Interviewer: The target is a DUF2188 domain-containing protein from Streptomyces: MNPTMLDSGMVRRKKEKKRPPWGIPKGIVLLATPEGWRTSVLTESGMLCGRLDVPTNTDPQEARSAAAVMVMELARDFHDTHVEVSWEPPQEPWSWTAQVTLAAESDSPSPDAEG

The starting nanobody is: QVQLVESGGGLVQPGGSLRLSCVASGFSFSTSFVSSMGWFRQAPGKEREGLSRISLGSGSSTSYSDSVKGRFTISRDNAKNTVYLQMNSLKPEDTAVYYCARLYFFDLHDPEFAYWGQGTQVTVSS

The predicted pose of the binder on its target:
């Protein structure tokens, strides 16, 4: 059963991976845990979860910045979309939540605009 | 748009060496602060297996799976926007299609949202 017609057959199209099933990011939950910084990215169609690619003892402000950058890169790379990340005031010492909204370059709240 | 193009695969004898390259376009290694590049492989009838990753920001944090630690080395050249996998002491069990990927989380497990290259075949056989 090794025909060249398997999923890895001769037609490995350079498929556009611009439309993943998980949709555009809408929110972030960031948790400090003993195993590291855990990130949940809420999307239009589900949730993506994983360990944030920073050292386990990374400062919370730095971790929030890294998570925001990661989500902005995801939106750009998979959806060709620019998003803004707005962190809510923390209510617990190890948990942060952000809203992710579409950015309009001319209508952005000014602080994130880079001319 | 992100594109990843692997090269350097081929046929090699057991005990031999091979160096894979992955040229990235659509983003710059030198300005990516929080993502990583990784190498994965998939042998026929097996799940895709994470092999190694390297952080893209300042510094060079690397990780390796136990199956390749000590034999494979990941590295990158920011000026060429290229990540490499040096594979030494190759075994028939290393036969697989090798993929590079842009990773958004720290995880060598097959992440559903990584950006994948098209793959390059490595065959280790007498």
């Amino acid at each position: 059963m090794n025909p060249t017609m398997l999923d890895s057959g001769m037609v490995r199209r350079k498929k556009e991976k611009k439309r993943p099933p998980w949709g555009i990011p809408k929110g972030i939950v960031l948790l400090a845990t003993p195993e590291g910084w855990r990130t949940s990215v809420l999307t239009e169609s589900g949730m993506l979860c994983g360990r944030l690619d920073v050292p386990t003892n990374t400062d919370p402000q730095e971790a929030r910045s890294a998570a925001a950058v990661m989500v902005m890169e995801l939106a750009r790379d998979f959806h060709d979309t620019h998003v803004e990340v707005s962190w809510e005031p923390p209510q617990e010492p190890w948990s942060w939540t952000a809203q992710v909204t579409l950015a309009a370059e001319s209508d952005s709240p000014s602080p994130d605009a880079e001319g | 748009q992100v594109q990843l193009v692997e090269s350097g695969g081929g046929l090699v004898q057991p005990g031999g060496s091979l160096r894979l390259s992955c040229v990235a376009s659509g983003f710059s290694f030198s300005t990516s602060f929080v993502s990583s590049m990784g190498w994965f492989r998939q042998a026929p009838g097996k799940e895709r297996e994470g092999l190694s990753r390297i952080s893209l920001g300042s510094g060079s944090s690397t990780s390796y799976s136990d199956s390749v630690k000590g034999r494979f080395t990941i590295s990158r050249d920011n000026a060429k926007n290229t990540v490499y996998l040096q594979m030494n002491s190759l075994k028939p069990e290393d036969t697989a299609v090798y993929y590079c990927a842009r990773l958004y989380f720290f995880d060598l497990h097959d992440p559903e949202f990584a950006y994948w290259g098209q793959g390059t075949q490595v065959t280790v056989s007498s």

Every structure and outcome here reflects a computed prediction of the interface, with nothing measured in a lab.

What happens with the binder replacements R102N and F105K?

Designer: Both sit in CDR3. R102 forms salt bridges with target E73 and D77, while F105 lies against target T39, L48 through R51, and M70. This variant is predicted to bind far more weakly than the start, which remains the baseline. No reliable pose emerges. Losing the charge pairs or burying a lysine could each be responsible.

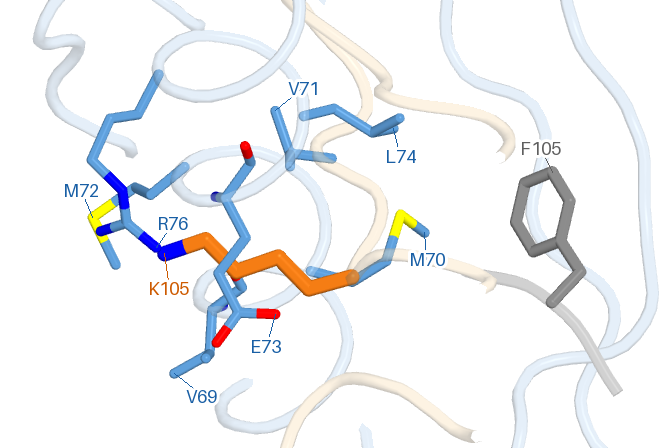
F105K is overlaid on the earlier pose, with the old side chain gray, the new one orange, and target residues including M70, E73 and L74 blue. These views use one predicted model apiece and draw its polar contacts as dashes; the text follows the consensus of the predictions, so the two can differ.

Interviewer: What about R53G in CDR2?

Designer: Binder R53 makes a salt bridge with target D53. With glycine there, the nanobody is predicted to bind far more weakly. Its placement is uncertain, but the result suggests that this charge pair is an important anchor.

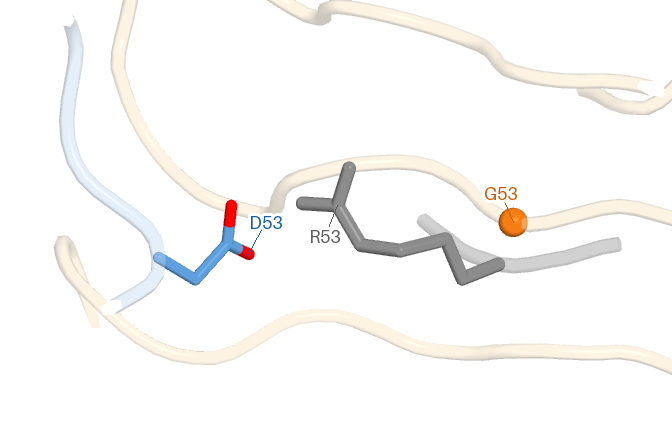
Binder replacement R53G is shown with target D53.

Interviewer: How do Y104W and F105Y fare together?

Designer: Next to F105, binder Y104 rests on M70, L74, D77 and F78 of the target helix and hydrogen bonds to D77. The variant is predicted to bind much more weakly. It cannot be placed with confidence, so simply keeping both residues aromatic seems insufficient.

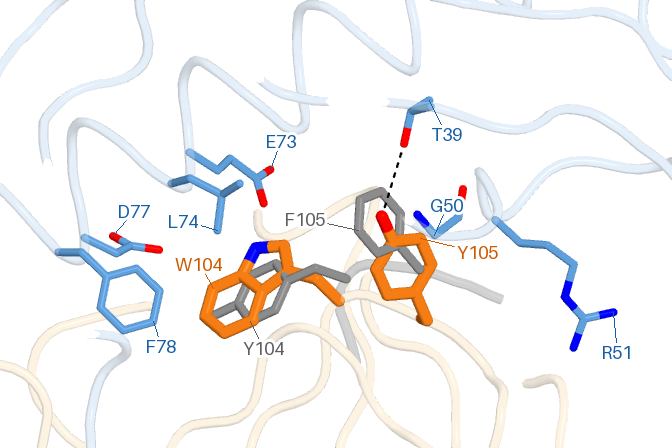
Y104W and F105Y appear with target residues including G50, L74, D77 and F78.

Interviewer: And R102L with Y104L?

Designer: Both original residues engage target D77, one by salt bridge and one by hydrogen bond. With two leucines, the design is predicted to bind far more weakly. There is no dependable pose to inspect, though leucine can supply neither polar interaction, which may explain the loss.

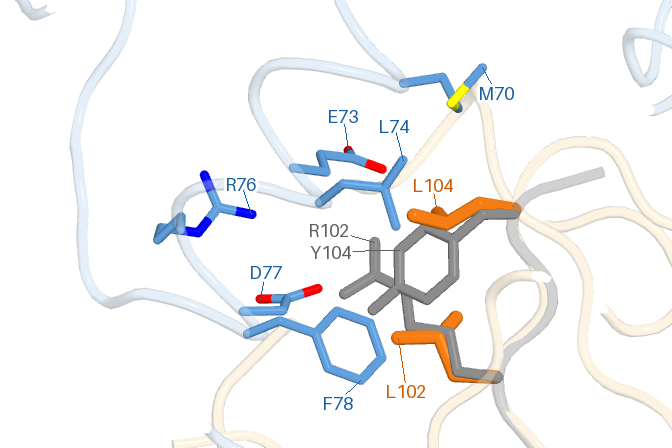
R102L and Y104L are overlaid on the earlier pose near target E73, D77 and F78.

Interviewer: What does F106M do?

Designer: F106, in CDR3, leans on target R51 and D53, and its backbone hydrogen bonds to that of R51. The variant is predicted to bind about as tightly as the baseline and is not kept. The pose shifts, with methionine retaining those contacts and adding target L52. The ring appears dispensable.

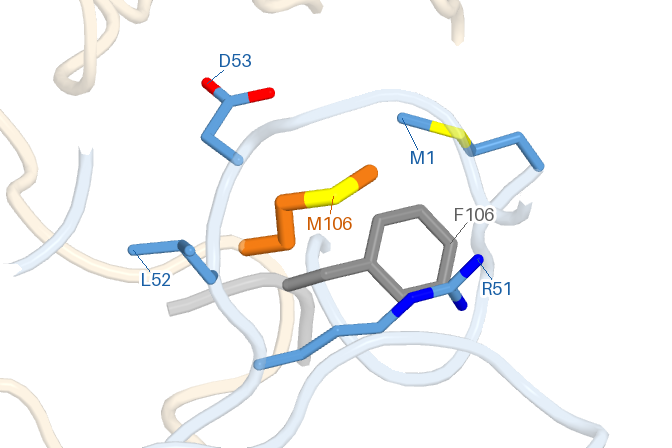
F106M is shown beside target R51, L52 and D53.

Interviewer: Suppose we combine S32V and R53Y?

Designer: S32, in CDR1, only grazes target E73, while binder R53 pairs with target D53. This combination is predicted to bind far more weakly, and no clear pose results. As with glycine, the missing positive charge is a plausible cause, although S32V may contribute.

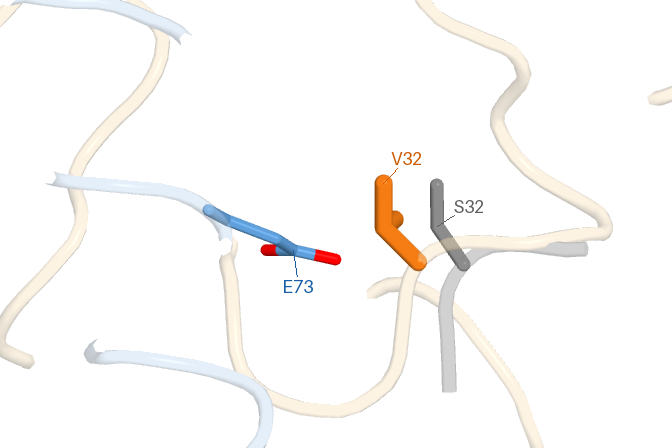
S32V is shown with target E73.

Interviewer: What about F105Y alone?

Designer: Binder F105 reaches both the target strand around G50 and M70 on the helix. The tyrosine version is predicted to bind more weakly. Its pose is unresolved, but the added hydroxyl may fit poorly in a snug, largely nonpolar site. The larger loss alongside Y104W suggests that tryptophan carries its own cost.

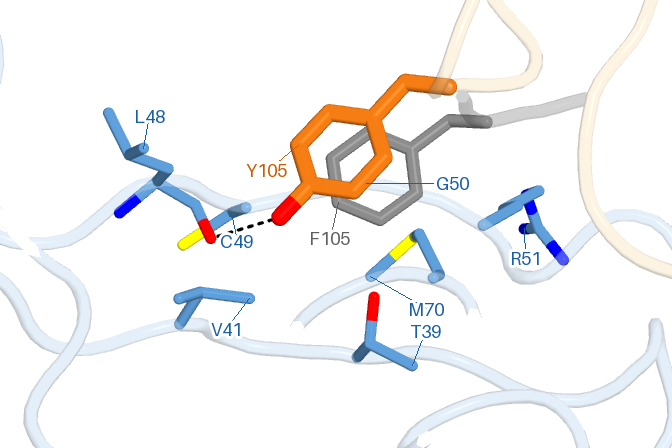
F105Y appears among target residues including T39, L48, G50 and M70.

Interviewer: How does G59D with F106A compare?

Designer: G59, in CDR2, has no consistent target contact, and F106 lies on target R51 and D53. This variant is predicted to bind more tightly and becomes the baseline. In a shifted pose, A106 keeps both partners and the backbone hydrogen bond, while D59 brushes target P55. Less bulk may help the loop settle, but neither replacement can be credited alone.

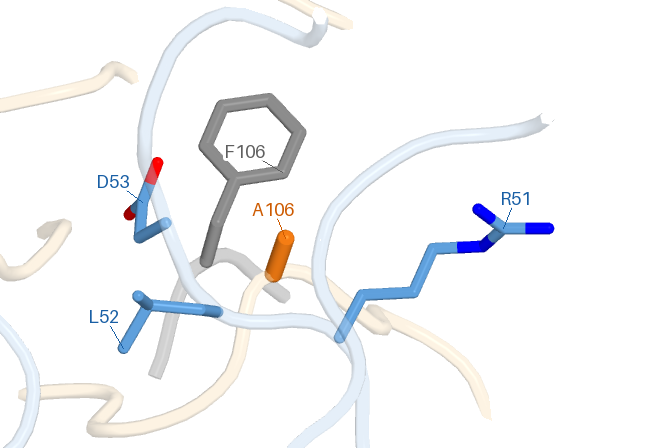
F106A is shown with target R51, L52 and D53.

Interviewer: From there, what about V34I and F105Q?

Designer: V34, in CDR1, contacts target A66, V69 and M70, and F105 covers target T39, L48 through G50, and M70. The variant is predicted to bind more weakly and is set aside. The pose moves, and isoleucine keeps valine's partners, but glutamine loses L48 and M70 and only skims nearby residues. Lost phenylalanine packing is the likelier cause, though it is not isolated.

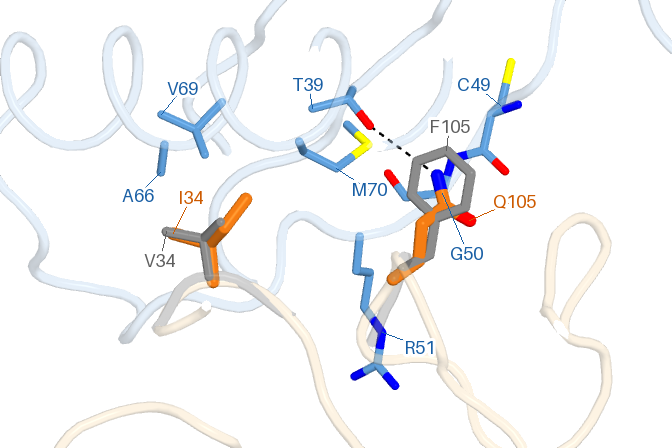
V34I and F105Q appear with target residues including G50, A66, V69 and M70.

Interviewer: And D110N with F113Y, both in CDR3?

Designer: D110 makes no lasting contact, while F113 touches target P20, W22 and L48. With both replacements, the nanobody is predicted to bind more tightly, so they join the baseline. N110 still has no steady partner, and Y113 retains only L48. The contacts do not explain the gain.

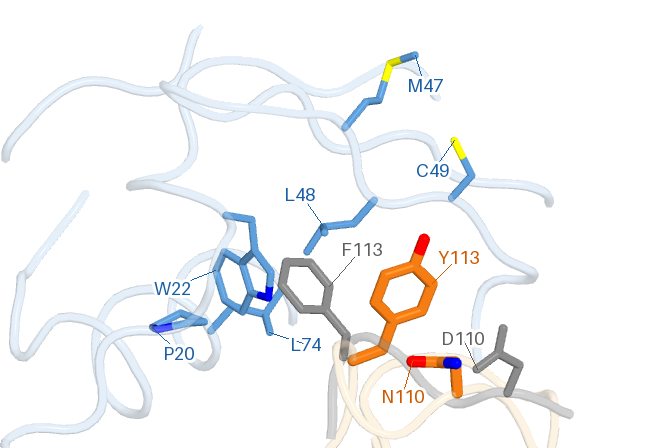
D110N and F113Y are shown with target residues including P20, W22 and L48.

Interviewer: What happens with A106L?

Designer: Binder A106 touches target R51 and D53 and holds the backbone hydrogen bond to R51. The leucine variant is predicted to bind more tightly and is carried forward. Its partners are unchanged, so leucine probably fills the space along the R51 side chain better than alanine. Shape may matter too, since bulkier phenylalanine shows no advantage over methionine.

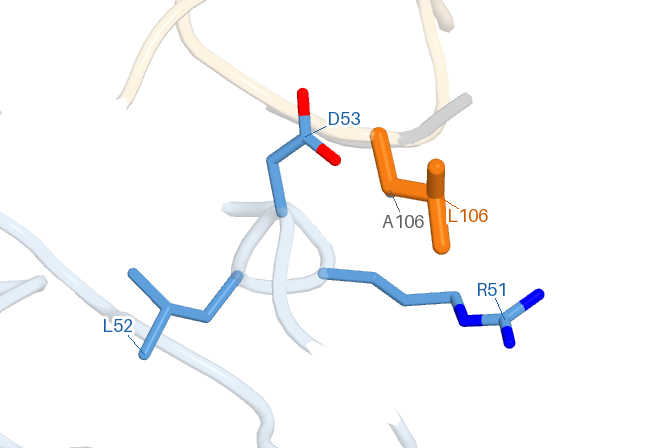
A106L appears beside target R51, L52 and D53.

Interviewer: How about R102H?

Designer: Binder R102 lies against target E73 and forms salt bridges with it and D77. With histidine, the design is predicted to bind far more weakly. H102 makes only glancing contact with D77. Being shorter and mostly uncharged, it presumably cannot bridge the two acids.

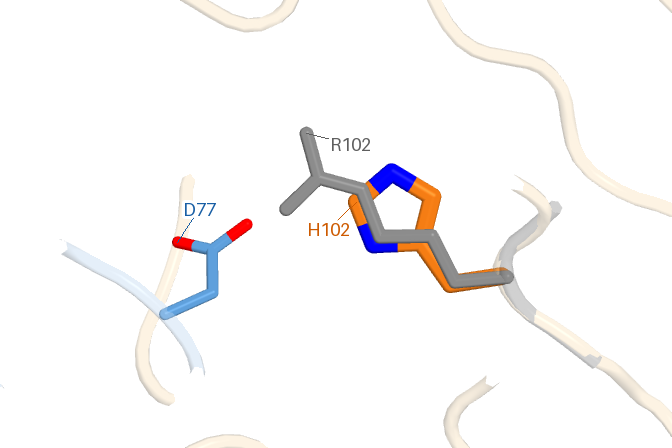
R102H is shown near target D77, with the old binder overlaid on the new pose.

Interviewer: What do Y104R and A114V do together?

Designer: Y104 spans target M70, E73, L74, D77 and F78, with its hydrogen bond to D77. A114, also in CDR3, just reaches target F78. This variant is predicted to bind much more weakly and has no trustworthy pose. Despite the nearby acids, arginine may be a poor substitute for a ring on the helix's nonpolar face. Valine could also crowd the site.

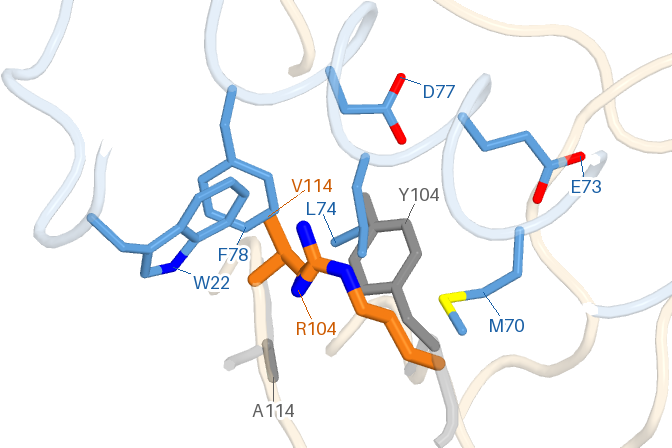
Y104R and A114V are overlaid on the earlier pose near target M70, L74, D77 and F78.

Interviewer: And L106N?

Designer: Binder L106 sits against target R51 and D53, bonded to R51 through the backbone. The asparagine variant is predicted to bind far more weakly. That bond and the D53 contact survive, but the pose shifts and packing against R51 disappears. Binder D107 loses its packing and hydrogen bond with R51, and binder E112 its backbone hydrogen bond to target W22. A polar side chain here seems to unsettle the surrounding loop.

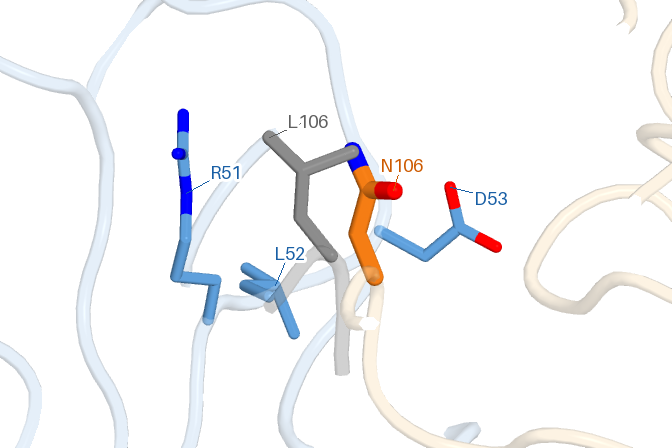
L106N is shown with target R51, L52 and D53.

Interviewer: What if G26S accompanies L106N?

Designer: G26, in CDR1, has no regular target partner, and the baseline's L106 again rests on target R51 and D53. This pair is also predicted to bind far more weakly. S26 gains no steady contact, and N106 keeps leucine's partners. However, binder D107 again loses its hold on R51, and binder E112 comes off target P21. The repeated D107 loss points to the shared asparagine.

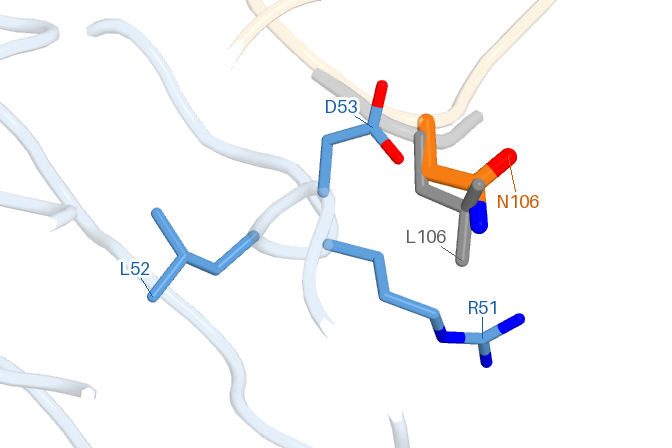
L106N in this paired variant appears with target R51, L52 and D53.

Interviewer: Which design comes out best overall?

Designer: The one carrying G59D, F106L, D110N and F113Y, which is predicted to bind far more tightly than the start and has a confidently modelled interface. Its sequence is: QVQLVESGGGLVQPGGSLRLSCVASGFSFSTSFVSSMGWFRQAPGKEREGLSRISLGSDSSTSYSDSVKGRFTISRDNAKNTVYLQMNSLKPEDTAVYYCARLYFLDLHNPEYAYWGQGTQVTVSS

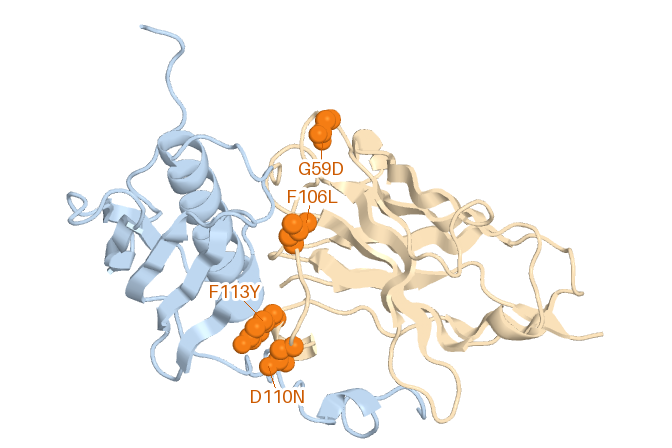
The whole final complex shows the target in pale blue, the binder in pale orange, and the side chains that differ from the start as orange spheres.

Interviewer: So what does this target want from a binder?

Designer: The predictions favor arginines at binder positions 53 and 102, the first facing target D53 and the second target E73 and D77. They favor tyrosine at 104, to cover the helix and hydrogen bond to D77, and phenylalanine at 105, reaching both target L48 and M70. At 106, they favor a nonpolar side chain, preferably leucine, over the backbone bond to target R51. Binder V34 on the helix, D107 on target R51, and E112 on target P21 and W22 appear to add support.

The changes to avoid, by these predictions, are removing either arginine, exchanging Y104 for another large residue, and putting polar groups at 105 or asparagine at 106.